Researcher: The target is the ATP-binding protein of a bacterial sn-glycerol-3-phosphate ABC transporter.

Target sequence: MTTVTLTNLEKRYPNGYQAISTLNLSIEQGEMVVLVGPSGCGKSTLLRMIAGLETITDGDLLIDNRRVNEHEPSERDIAMVFQNYALYPHMSVYDNMAYGLRNRKVPKAEIIARVDRAAHMLEISHLLDRKPKELSGGQRQRVAMGRAIVRDPKVFLFDEPLSNLDAKLRVQMRLEIKKLQQKLATTSVYVTHDQVEAMTLADKLVVITKVI

Starting minibinder: MRKLRIIISVMEEMSEEELEELFEYWLELVREFLRENGIDDPDEFPYGVQIYLNGKLVNSFYSSGSEEDFLN

In silico complex, binder last:
């Protein structure tokens, strides 16, 4: 349903540093595109540009065939999943997932329905009353994804979501993320520095190289 | 996994020799990944590797008979 198209996309900072140089990329509806490259190569900058959290110097960003270069983040219908900023430690799983919807004054009955559907899909319905410190690393990752899923976005953005997990759990969670994305069929962009992770997850893998 | 598409986007100046090394590195990495995932002959699996320098295609490889799978 949603496409993302980057046409000759560029990002240059005021000091002259060019973080993104003439990037062309087409992301088809329901496709998982994985960006891989070393730290500082521009992959996180690219995610922030898609989200509207970083300006675009030149070129075009189309979401659903509409140019969104100057649109605010709230106008783009995108959800980001960050491993490091995923959960409020003092809130329950339910409250973590409901937080953004409450702030937008979504009716309580609708919040309950959205959280229940996301929790069922993520197989965490039994954890809704728990707090993040009571969860495994994998369970916390599922809750972080739940926060994005309840918003029902056009595009998911994953910023190194598995980087803090041990190797064994990382392998397991890759498969779960892949299954979830296939089930949701939501157009997705995933950033990682791990080449095996990238090849495992991707429908299309984009290797970005940039010397810092 | 029905096919594997790799796009290498080089956004800095890079010598022709470095581009060839990077391209060959990813080509071998893809082939090794396919073998580790139970594909005895990677050339019978549809995969493609393309490398761009600042938006311009510099090189490409497609497994035997698979190029059409990557042209839309």
């Amino acid at each position: 349903m949603t496409t993302v198209t980057l046409t000759n996309l560029e990002k240059r900072y005021p000091n002259g540093y060019q973080a993104i140089s003439t990037l062309n990329l087409s992301i088809e509806q329901g496709e998982m595109v994985v960006l891989v490259g070393p730290s500082g190569c521009g992959k996180s900058t690219l995610l922030r540009m898609i989200a509207g959290l970083e300006t675009i110097t030149d070129g075009d960003l189309l979401i659903d065939n509409r140019r969104v270069n100057e649109h605010e983040p709230s106008e783009r219908d995108i959800a980001m999943v960050f491993q490091n900023y995923a959960l409020y430690p003092h809130m329950s799983v339910y409250d973590n997932m409901a937080y953004g919807l409450r702030n937008r004054k979504v009716p309580k009955a609708e919040i309950i329905a959205r959280v229940d559907r996301a929790a069922h899909m993520l197989e965490i319905s039994h954890l809704l009353d728990r707090k993040p410190k009571e969860l495994s690393g994998g369970q916390r990752q599922r809750v972080a994804m739940g926060r994005a899923i309840v918003r029902d976005p056009k595009v998911f953005l994953f910023d190194e979501p598995l980087s803090n997990l041990d190797a064994k759990l990382r392998v397991q969670m890759r498969l779960e993320i892949k299954k979830l994305q296939q089930k949701l069929a939501t157009t997705s962009v995933y950033v990682t520095h791990d080449q095996v992770e990238a090849m495992t997850l991707a429908d299309k893998l984009v290797v970005i190289t940039k010397v810092i | 996994m029905r096919k594997l598409r790799i796009i290498i986007s080089v956004m800095e100046e890079m010598s022709e020799e470095e581009l060839e090394e990077l391209f060959e590195y990813w080509l071998e990495l893809v082939r090794e990944f396919l073998r580790e995932n139970g594909i005895d002959d990677p050339d019978e699996f549809p995969y493609g590797v393309q490398i761009y320098l600042n938006g311009k295609l510099v090189n490409s490889f497609y497994s035997s008979g698979s190029e059409e799978d990557f042209l839309n």

Modeller: All structures and binding outcomes here are computed predictions, untested by experiment.

Researcher: What does I8F+S9T do to the binder?

Modeller: It is predicted to impair binding severely. In the binder's first strand, Ile8 rests against target Val207, while Ser9 forms backbone hydrogen bonds with target Val207 and Thr209. The mutant cannot be placed reliably on the target. Added bulk may disturb this strand pairing, though neither substitution can be blamed alone. The starting design remains the running best.

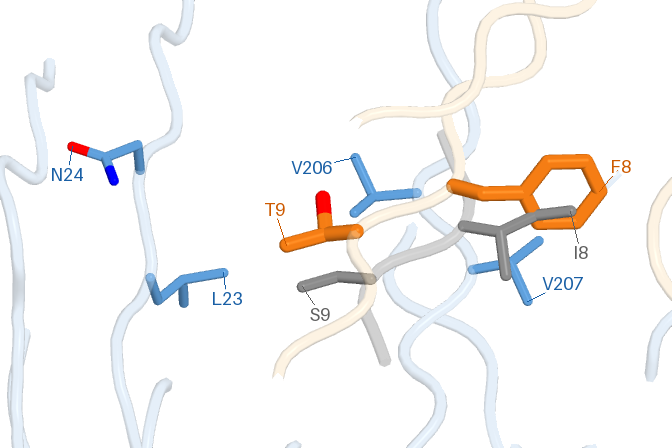
I8F+S9T near target Leu23, Val206 and Val207, with old side chains gray, new ones orange and target residues blue. Throughout, dashed lines are the polar contacts of just the one model drawn; a bond that most other predictions lack is treated as absent in the text.

Researcher: What about N72Q, at the binder's C-terminus?

Modeller: Predicted binding is about the same, so it is not kept. Neither amide side chain holds a lasting contact with the target, which probably makes the extra length immaterial.

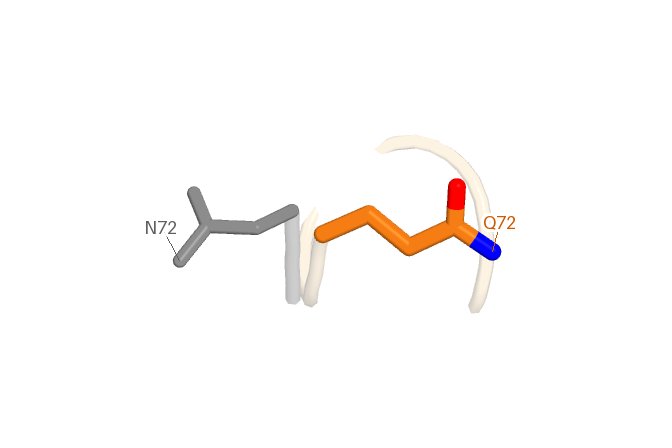
N72Q, with no target residue near enough to draw.

Researcher: And L29W, in the first helix?

Modeller: That is predicted to impair binding greatly, and it is discarded. Binder Leu29 sits against Gln195 and Met199 on a target helix, whereas the tryptophan mutant has no dependable bound arrangement. The large, rigid indole may not fit between the helices.

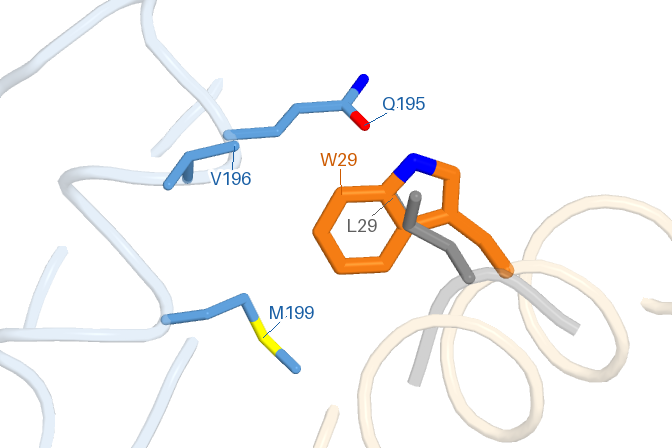
L29W beside target Gln195, Val196 and Met199.

Researcher: How does I6N+S9Q+G55Q fare?

Modeller: A large impairment of binding is predicted, so the starting design stays. Binder Ile6 originally contacts target Leu205, Ser9 pairs with the target strand, and loop residue Gly55 grazes target Thr22. With all three changed, no convincing complex emerges. Putting polar asparagine against a leucine is one plausible cause, but the effects are not separated.

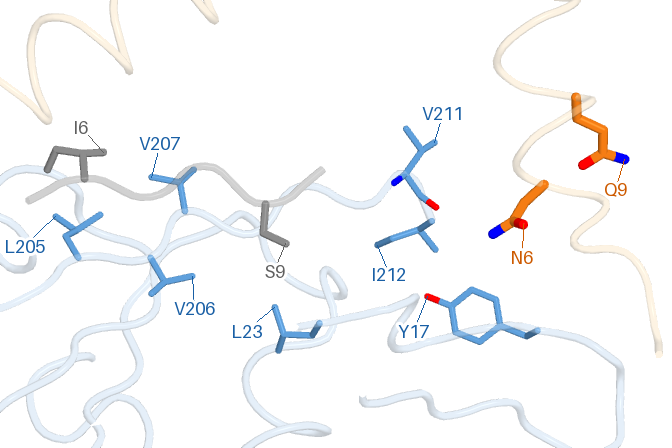
I6N and S9Q, laid onto the earlier design's pose, near target Leu23, Leu205 and Val207.

Researcher: What happens with I7W+Y25L+L29Y?

Modeller: The combination is predicted to impair binding and is dropped. On the binder strand, Trp7 keeps isoleucine's backbone bonds and its contact with target Lys204, and also reaches target Val206. In the binder helix, however, Leu25 loses the hydrogen bond and packing that Tyr25 makes with target Gln195, and Tyr29 touches Gln195 but no longer target Met199. The helix losses may outweigh the added strand contact.

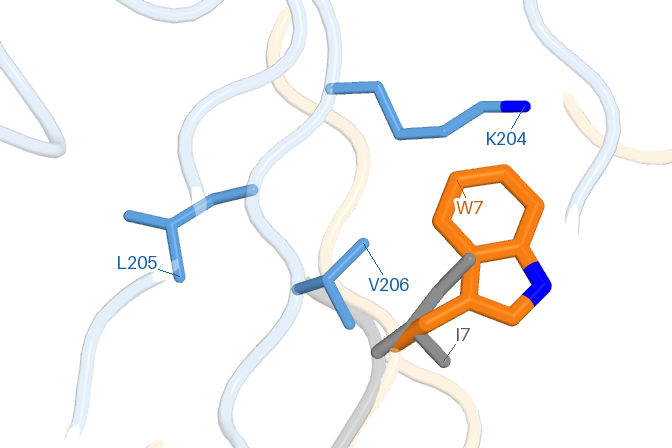
I7W beside target Lys204, Leu205 and Val206.

Researcher: And G48V, in the second strand?

Modeller: It leaves predicted binding essentially unchanged and is not adopted. Neither glycine nor valine engages the target consistently, so the added hydrophobic surface apparently finds no partner there.

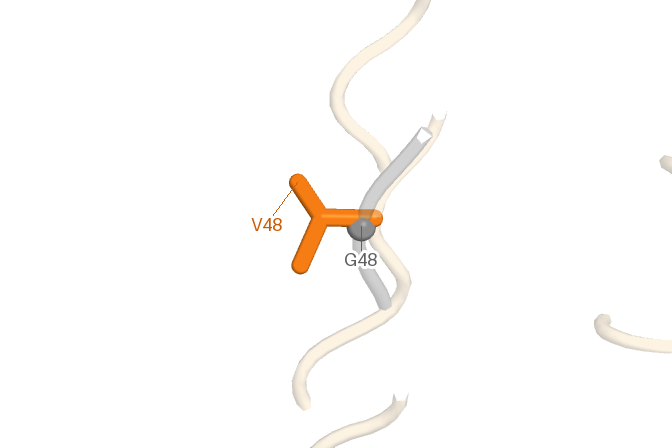
G48V, with no target residue within drawing distance.

Researcher: What does M11F do, in the loop after the first strand?

Modeller: There is little predicted change in binding. Binder Met11 lies against target Ile20 and Ser21, and its backbone bonds to target Thr209 and Lys210. Phenylalanine extends the packing to target Leu23 and Ile208 but gives up those bonds. Gain and loss may cancel, and methionine stays.

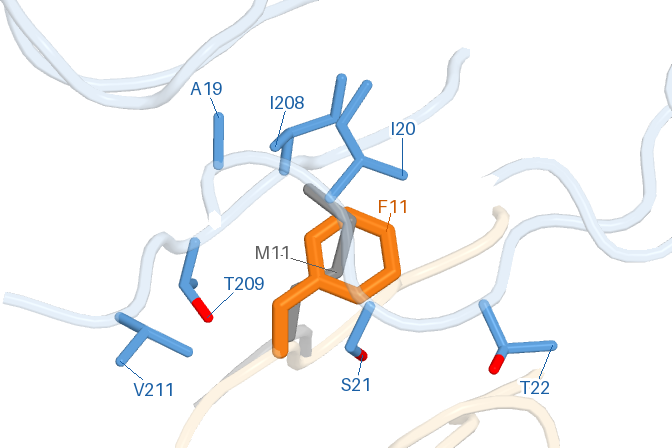
M11F among target Ile20, Ser21, Ile208 and Thr209.

Researcher: How about S9A+G48A?

Modeller: This pair is predicted to improve binding and becomes the running best. Binder Ala9 retains serine's backbone bonds to target Val207 and Thr209, while Ala48, like glycine, has no regular target contact. Binder Arg5 gains a backbone bond with target Asp203, lengthening the pairing. Small, nonpolar alanine may suit the surroundings of position 9, but either substitution could be responsible.

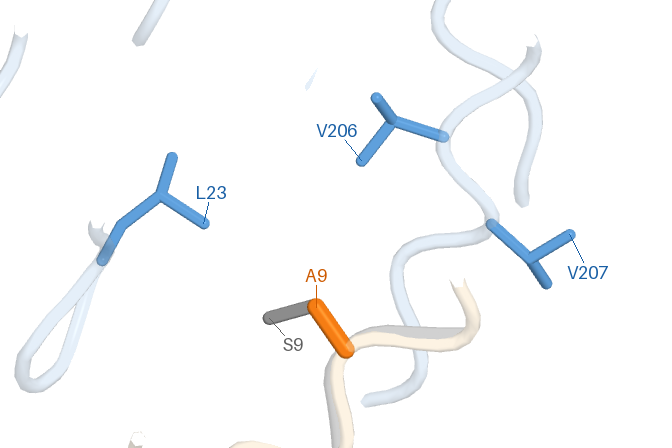
S9A near target Leu23, Val206 and Val207.

Researcher: On that background, what does R5Q+M11Q+L71P do?

Modeller: Predicted binding stays level, and the running best is unchanged. Binder Gln5 preserves arginine's strand pairing and packing while removing a positive charge beside target Lys204. Binder Gln11 forms side-chain hydrogen bonds with target Ser21 but loses methionine's hydrophobic contacts with target Ile20 and Ile208. Position 71, in the binder's tail, has no stable target contact either way. Charge relief and lost packing might offset each other.

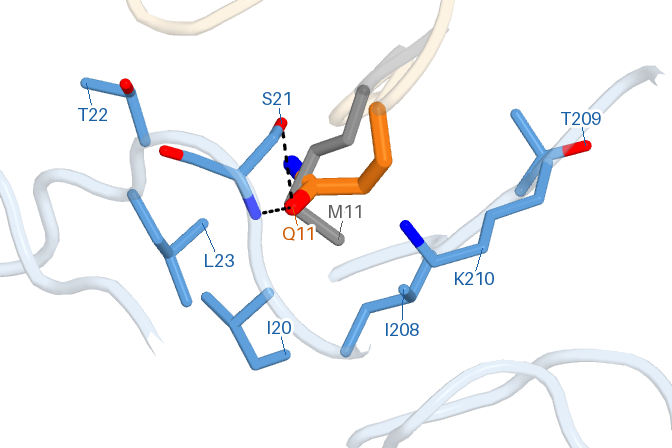
M11Q near target Ile20, Ser21, Ile208 and Lys210.

Researcher: And the loop substitution N54G?

Modeller: It makes no appreciable difference to predicted binding and is left out. In the running best, binder Asn54 only skims target Ser21 and Thr22, and glycine still skims Thr22, so there seems little to lose.

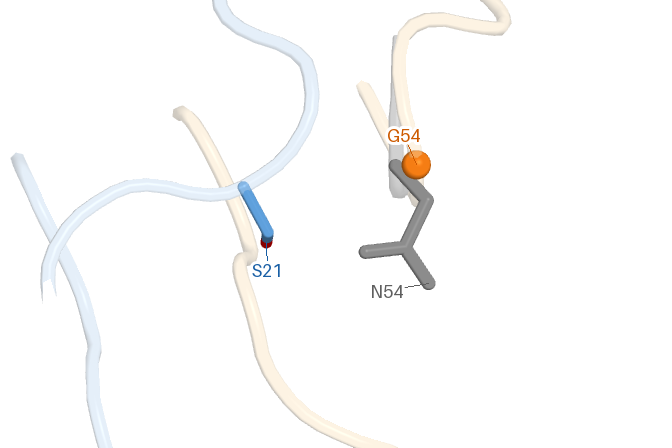
N54G beside target Ser21.

Researcher: What about R5Q+L29K+L71P?

Modeller: Binding is predicted to improve, and all three substitutions are carried forward. Binder Gln5 again removes the like charge near target Lys204, and Pro71 still has no target partner. Binder Lys29 only brushes target Gln195 and Met199, where leucine packs, while binder Asn72 gains a hydrogen bond to target Ser26. The difference from the earlier mutant containing R5Q+L71P could come from adding Lys29 or retaining Met11. Lysine's own contacts do not explain the gain.

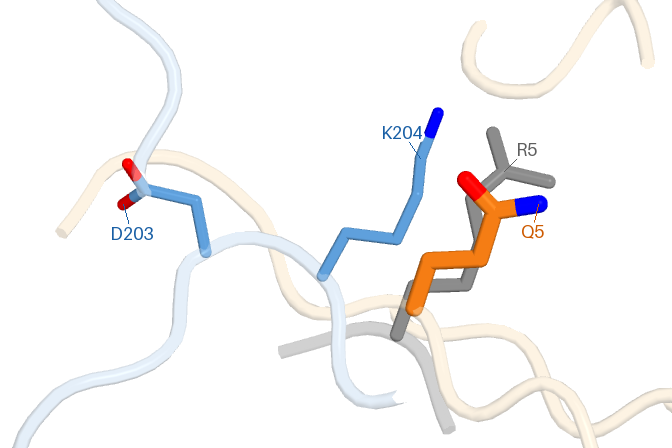
R5Q beside target Asp203 and Lys204.

Researcher: How does N72Q fare in this setting?

Modeller: Once more, predicted binding hardly moves, and asparagine stays. Glutamine loses the hydrogen bond to target Ser26, suggesting that this bond at the binder's tip contributes little.

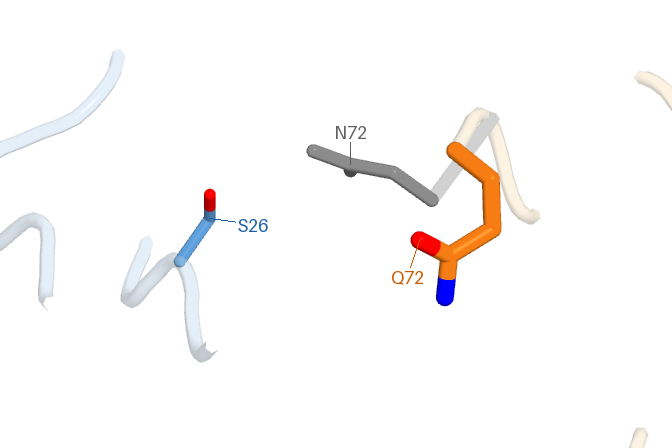
N72Q near target Ser26.

Researcher: What is the effect of M11Y+E12D?

Modeller: It is predicted to impair binding, so neither is kept. Binder Tyr11 contacts target Ser21 and Ile208 in place of Ile20 and Leu23, and loses the backbone bond to target Lys210. Its loop neighbour Glu12 lies along target Lys210 and Val211 and bonds to the Val211 backbone, but the shorter aspartate scarcely reaches them. Either loss could matter.

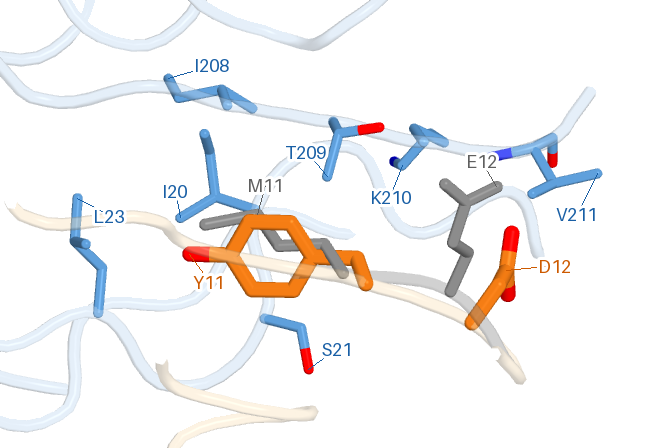
M11Y+E12D near target Ile20, Leu23, Lys210 and Val211.

Researcher: And I6V+V10T+M11D?

Modeller: Impaired binding is the prediction, and the running best stands. Binder Val6 still meets target Leu205, and Thr10 turns a glancing contact with target Thr209 into packing and a hydrogen bond. Binder Asp11 bonds to target Ser21 but loses methionine's backbone bonds and its packing on target Ile20 and Leu23. Binder Glu12 also lets go of target Val211. A short, charged residue probably suits that hydrophobic patch poorly, although it is not tested alone.

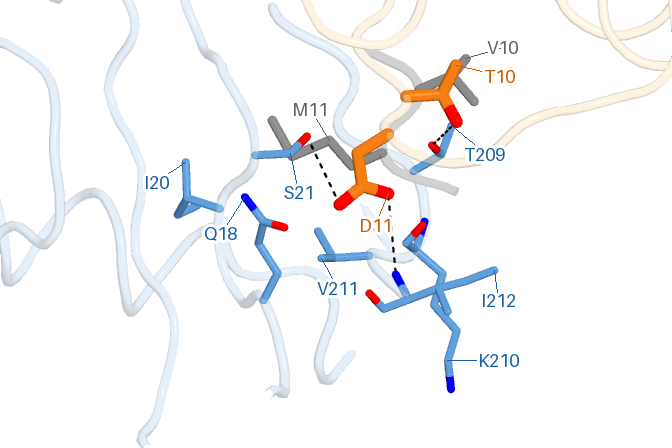
V10T and M11D near target Ile20, Ser21, Thr209 and Val211.

Researcher: What does L4Y do, early in the first strand?

Modeller: This substitution is predicted to improve binding and joins the running best. Binder Leu4 has only marginal contact with target Met199, Ala202 and Asp203. Tyrosine packs against Met199 and Ala202 and hydrogen-bonds to the Met199 backbone, and binder Trp26 now touches Met199 too. A longer aromatic side chain with a polar tip seems well matched to this end of the target helix.

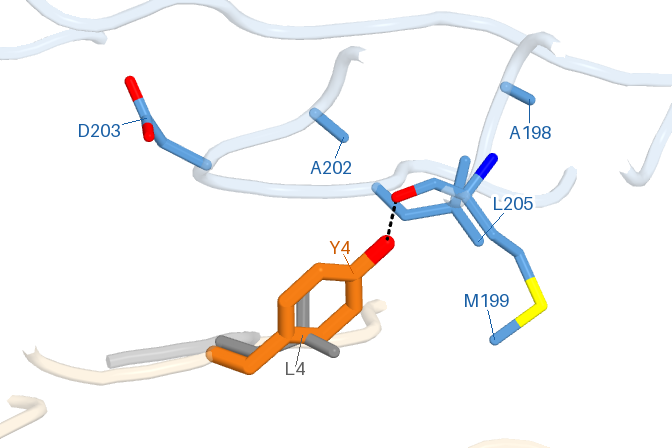
L4Y beside target Met199, Ala202 and Asp203.

Researcher: And Y4G at the same position?

Modeller: Glycine is predicted to impair binding sharply, so tyrosine stays. The packing and hydrogen bond vanish, leaving a faint contact with target Asp203. Binder Met1 reaches target Met199 and binder Arg2 forms a salt bridge with Asp203, but these do not compensate. Glycine's flexibility may also loosen the strand.

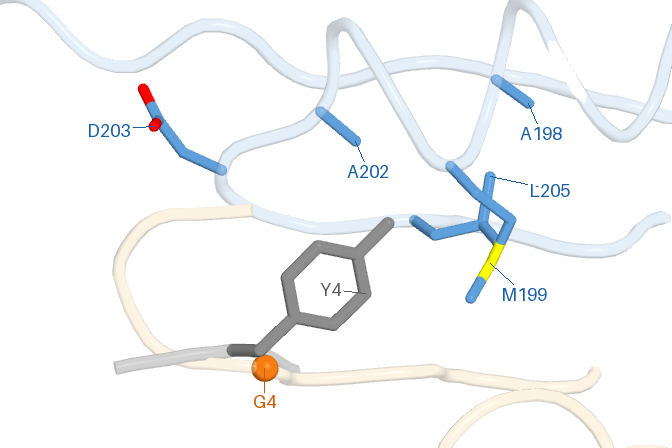
Y4G beside target Met199, Ala202 and Asp203.

Researcher: What about F33V, in the first helix?

Modeller: It is predicted to impair binding and is set aside. Binder Phe33 covers target Met199 and Thr200, while valine reaches only Met199. The ring's greater span probably matters here.

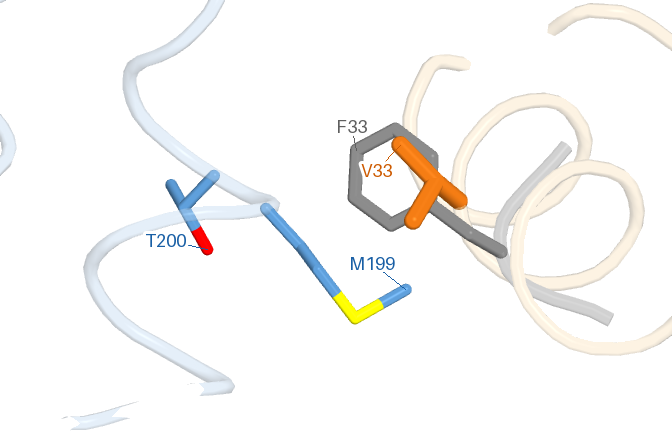
F33V beside target Met199 and Thr200.

Researcher: Which design is best overall?

Modeller: The one carrying L4Y+R5Q+S9A+L29K+G48A+L71P. Its interface is modelled with confidence, and its predicted binding is far better than the starting design's.

Final sequence: MRKYQIIIAVMEEMSEEELEELFEYWLEKVREFLRENGIDDPDEFPYAVQIYLNGKLVNSFYSSGSEEDFPN

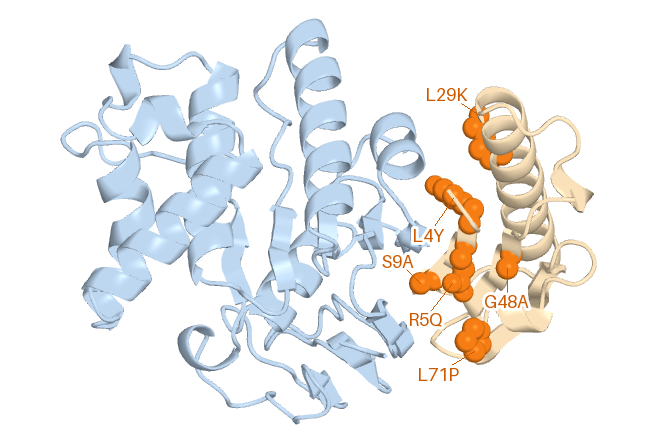
The whole final complex, with the target pale blue, the binder pale orange and side chains that differ from the start as orange spheres.

Researcher: What does this target want from a binder?

Modeller: The predictions favor a strand whose backbone, at binder positions 5, 7, 9 and 11, pairs with target Leu205, Val207 and Thr209. Hydrophobic Ile6, Ile7 and Ile8 on the binder pack along that pairing. Neutral glutamine at 5 and small alanine at 9 belong to favorable combinations, as does lysine at 29, though none has individual credit.

Against the target helix from Gln195 to Thr200, they favor aromatic binder residues: Tyr4 for packing and a hydrogen bond to the backbone, Tyr25 for a hydrogen bond, and Trp26 and Phe33 for broad contact. Single substitutions support positions 4 and 33 most directly. At the strand's other end, they favor a hydrophobic residue at 11, methionine or phenylalanine, against target Ile20 and Leu23, and glutamate's reach at 12.

The predictions argue against glycine at 4, valine at 33 and tryptophan at 29. With less certainty, because the substitutions come in groups, they also disfavor a polar residue at 6, extra bulk at 8 and 9, tyrosine at 11, aspartate at 11 or 12, and leucine at 25.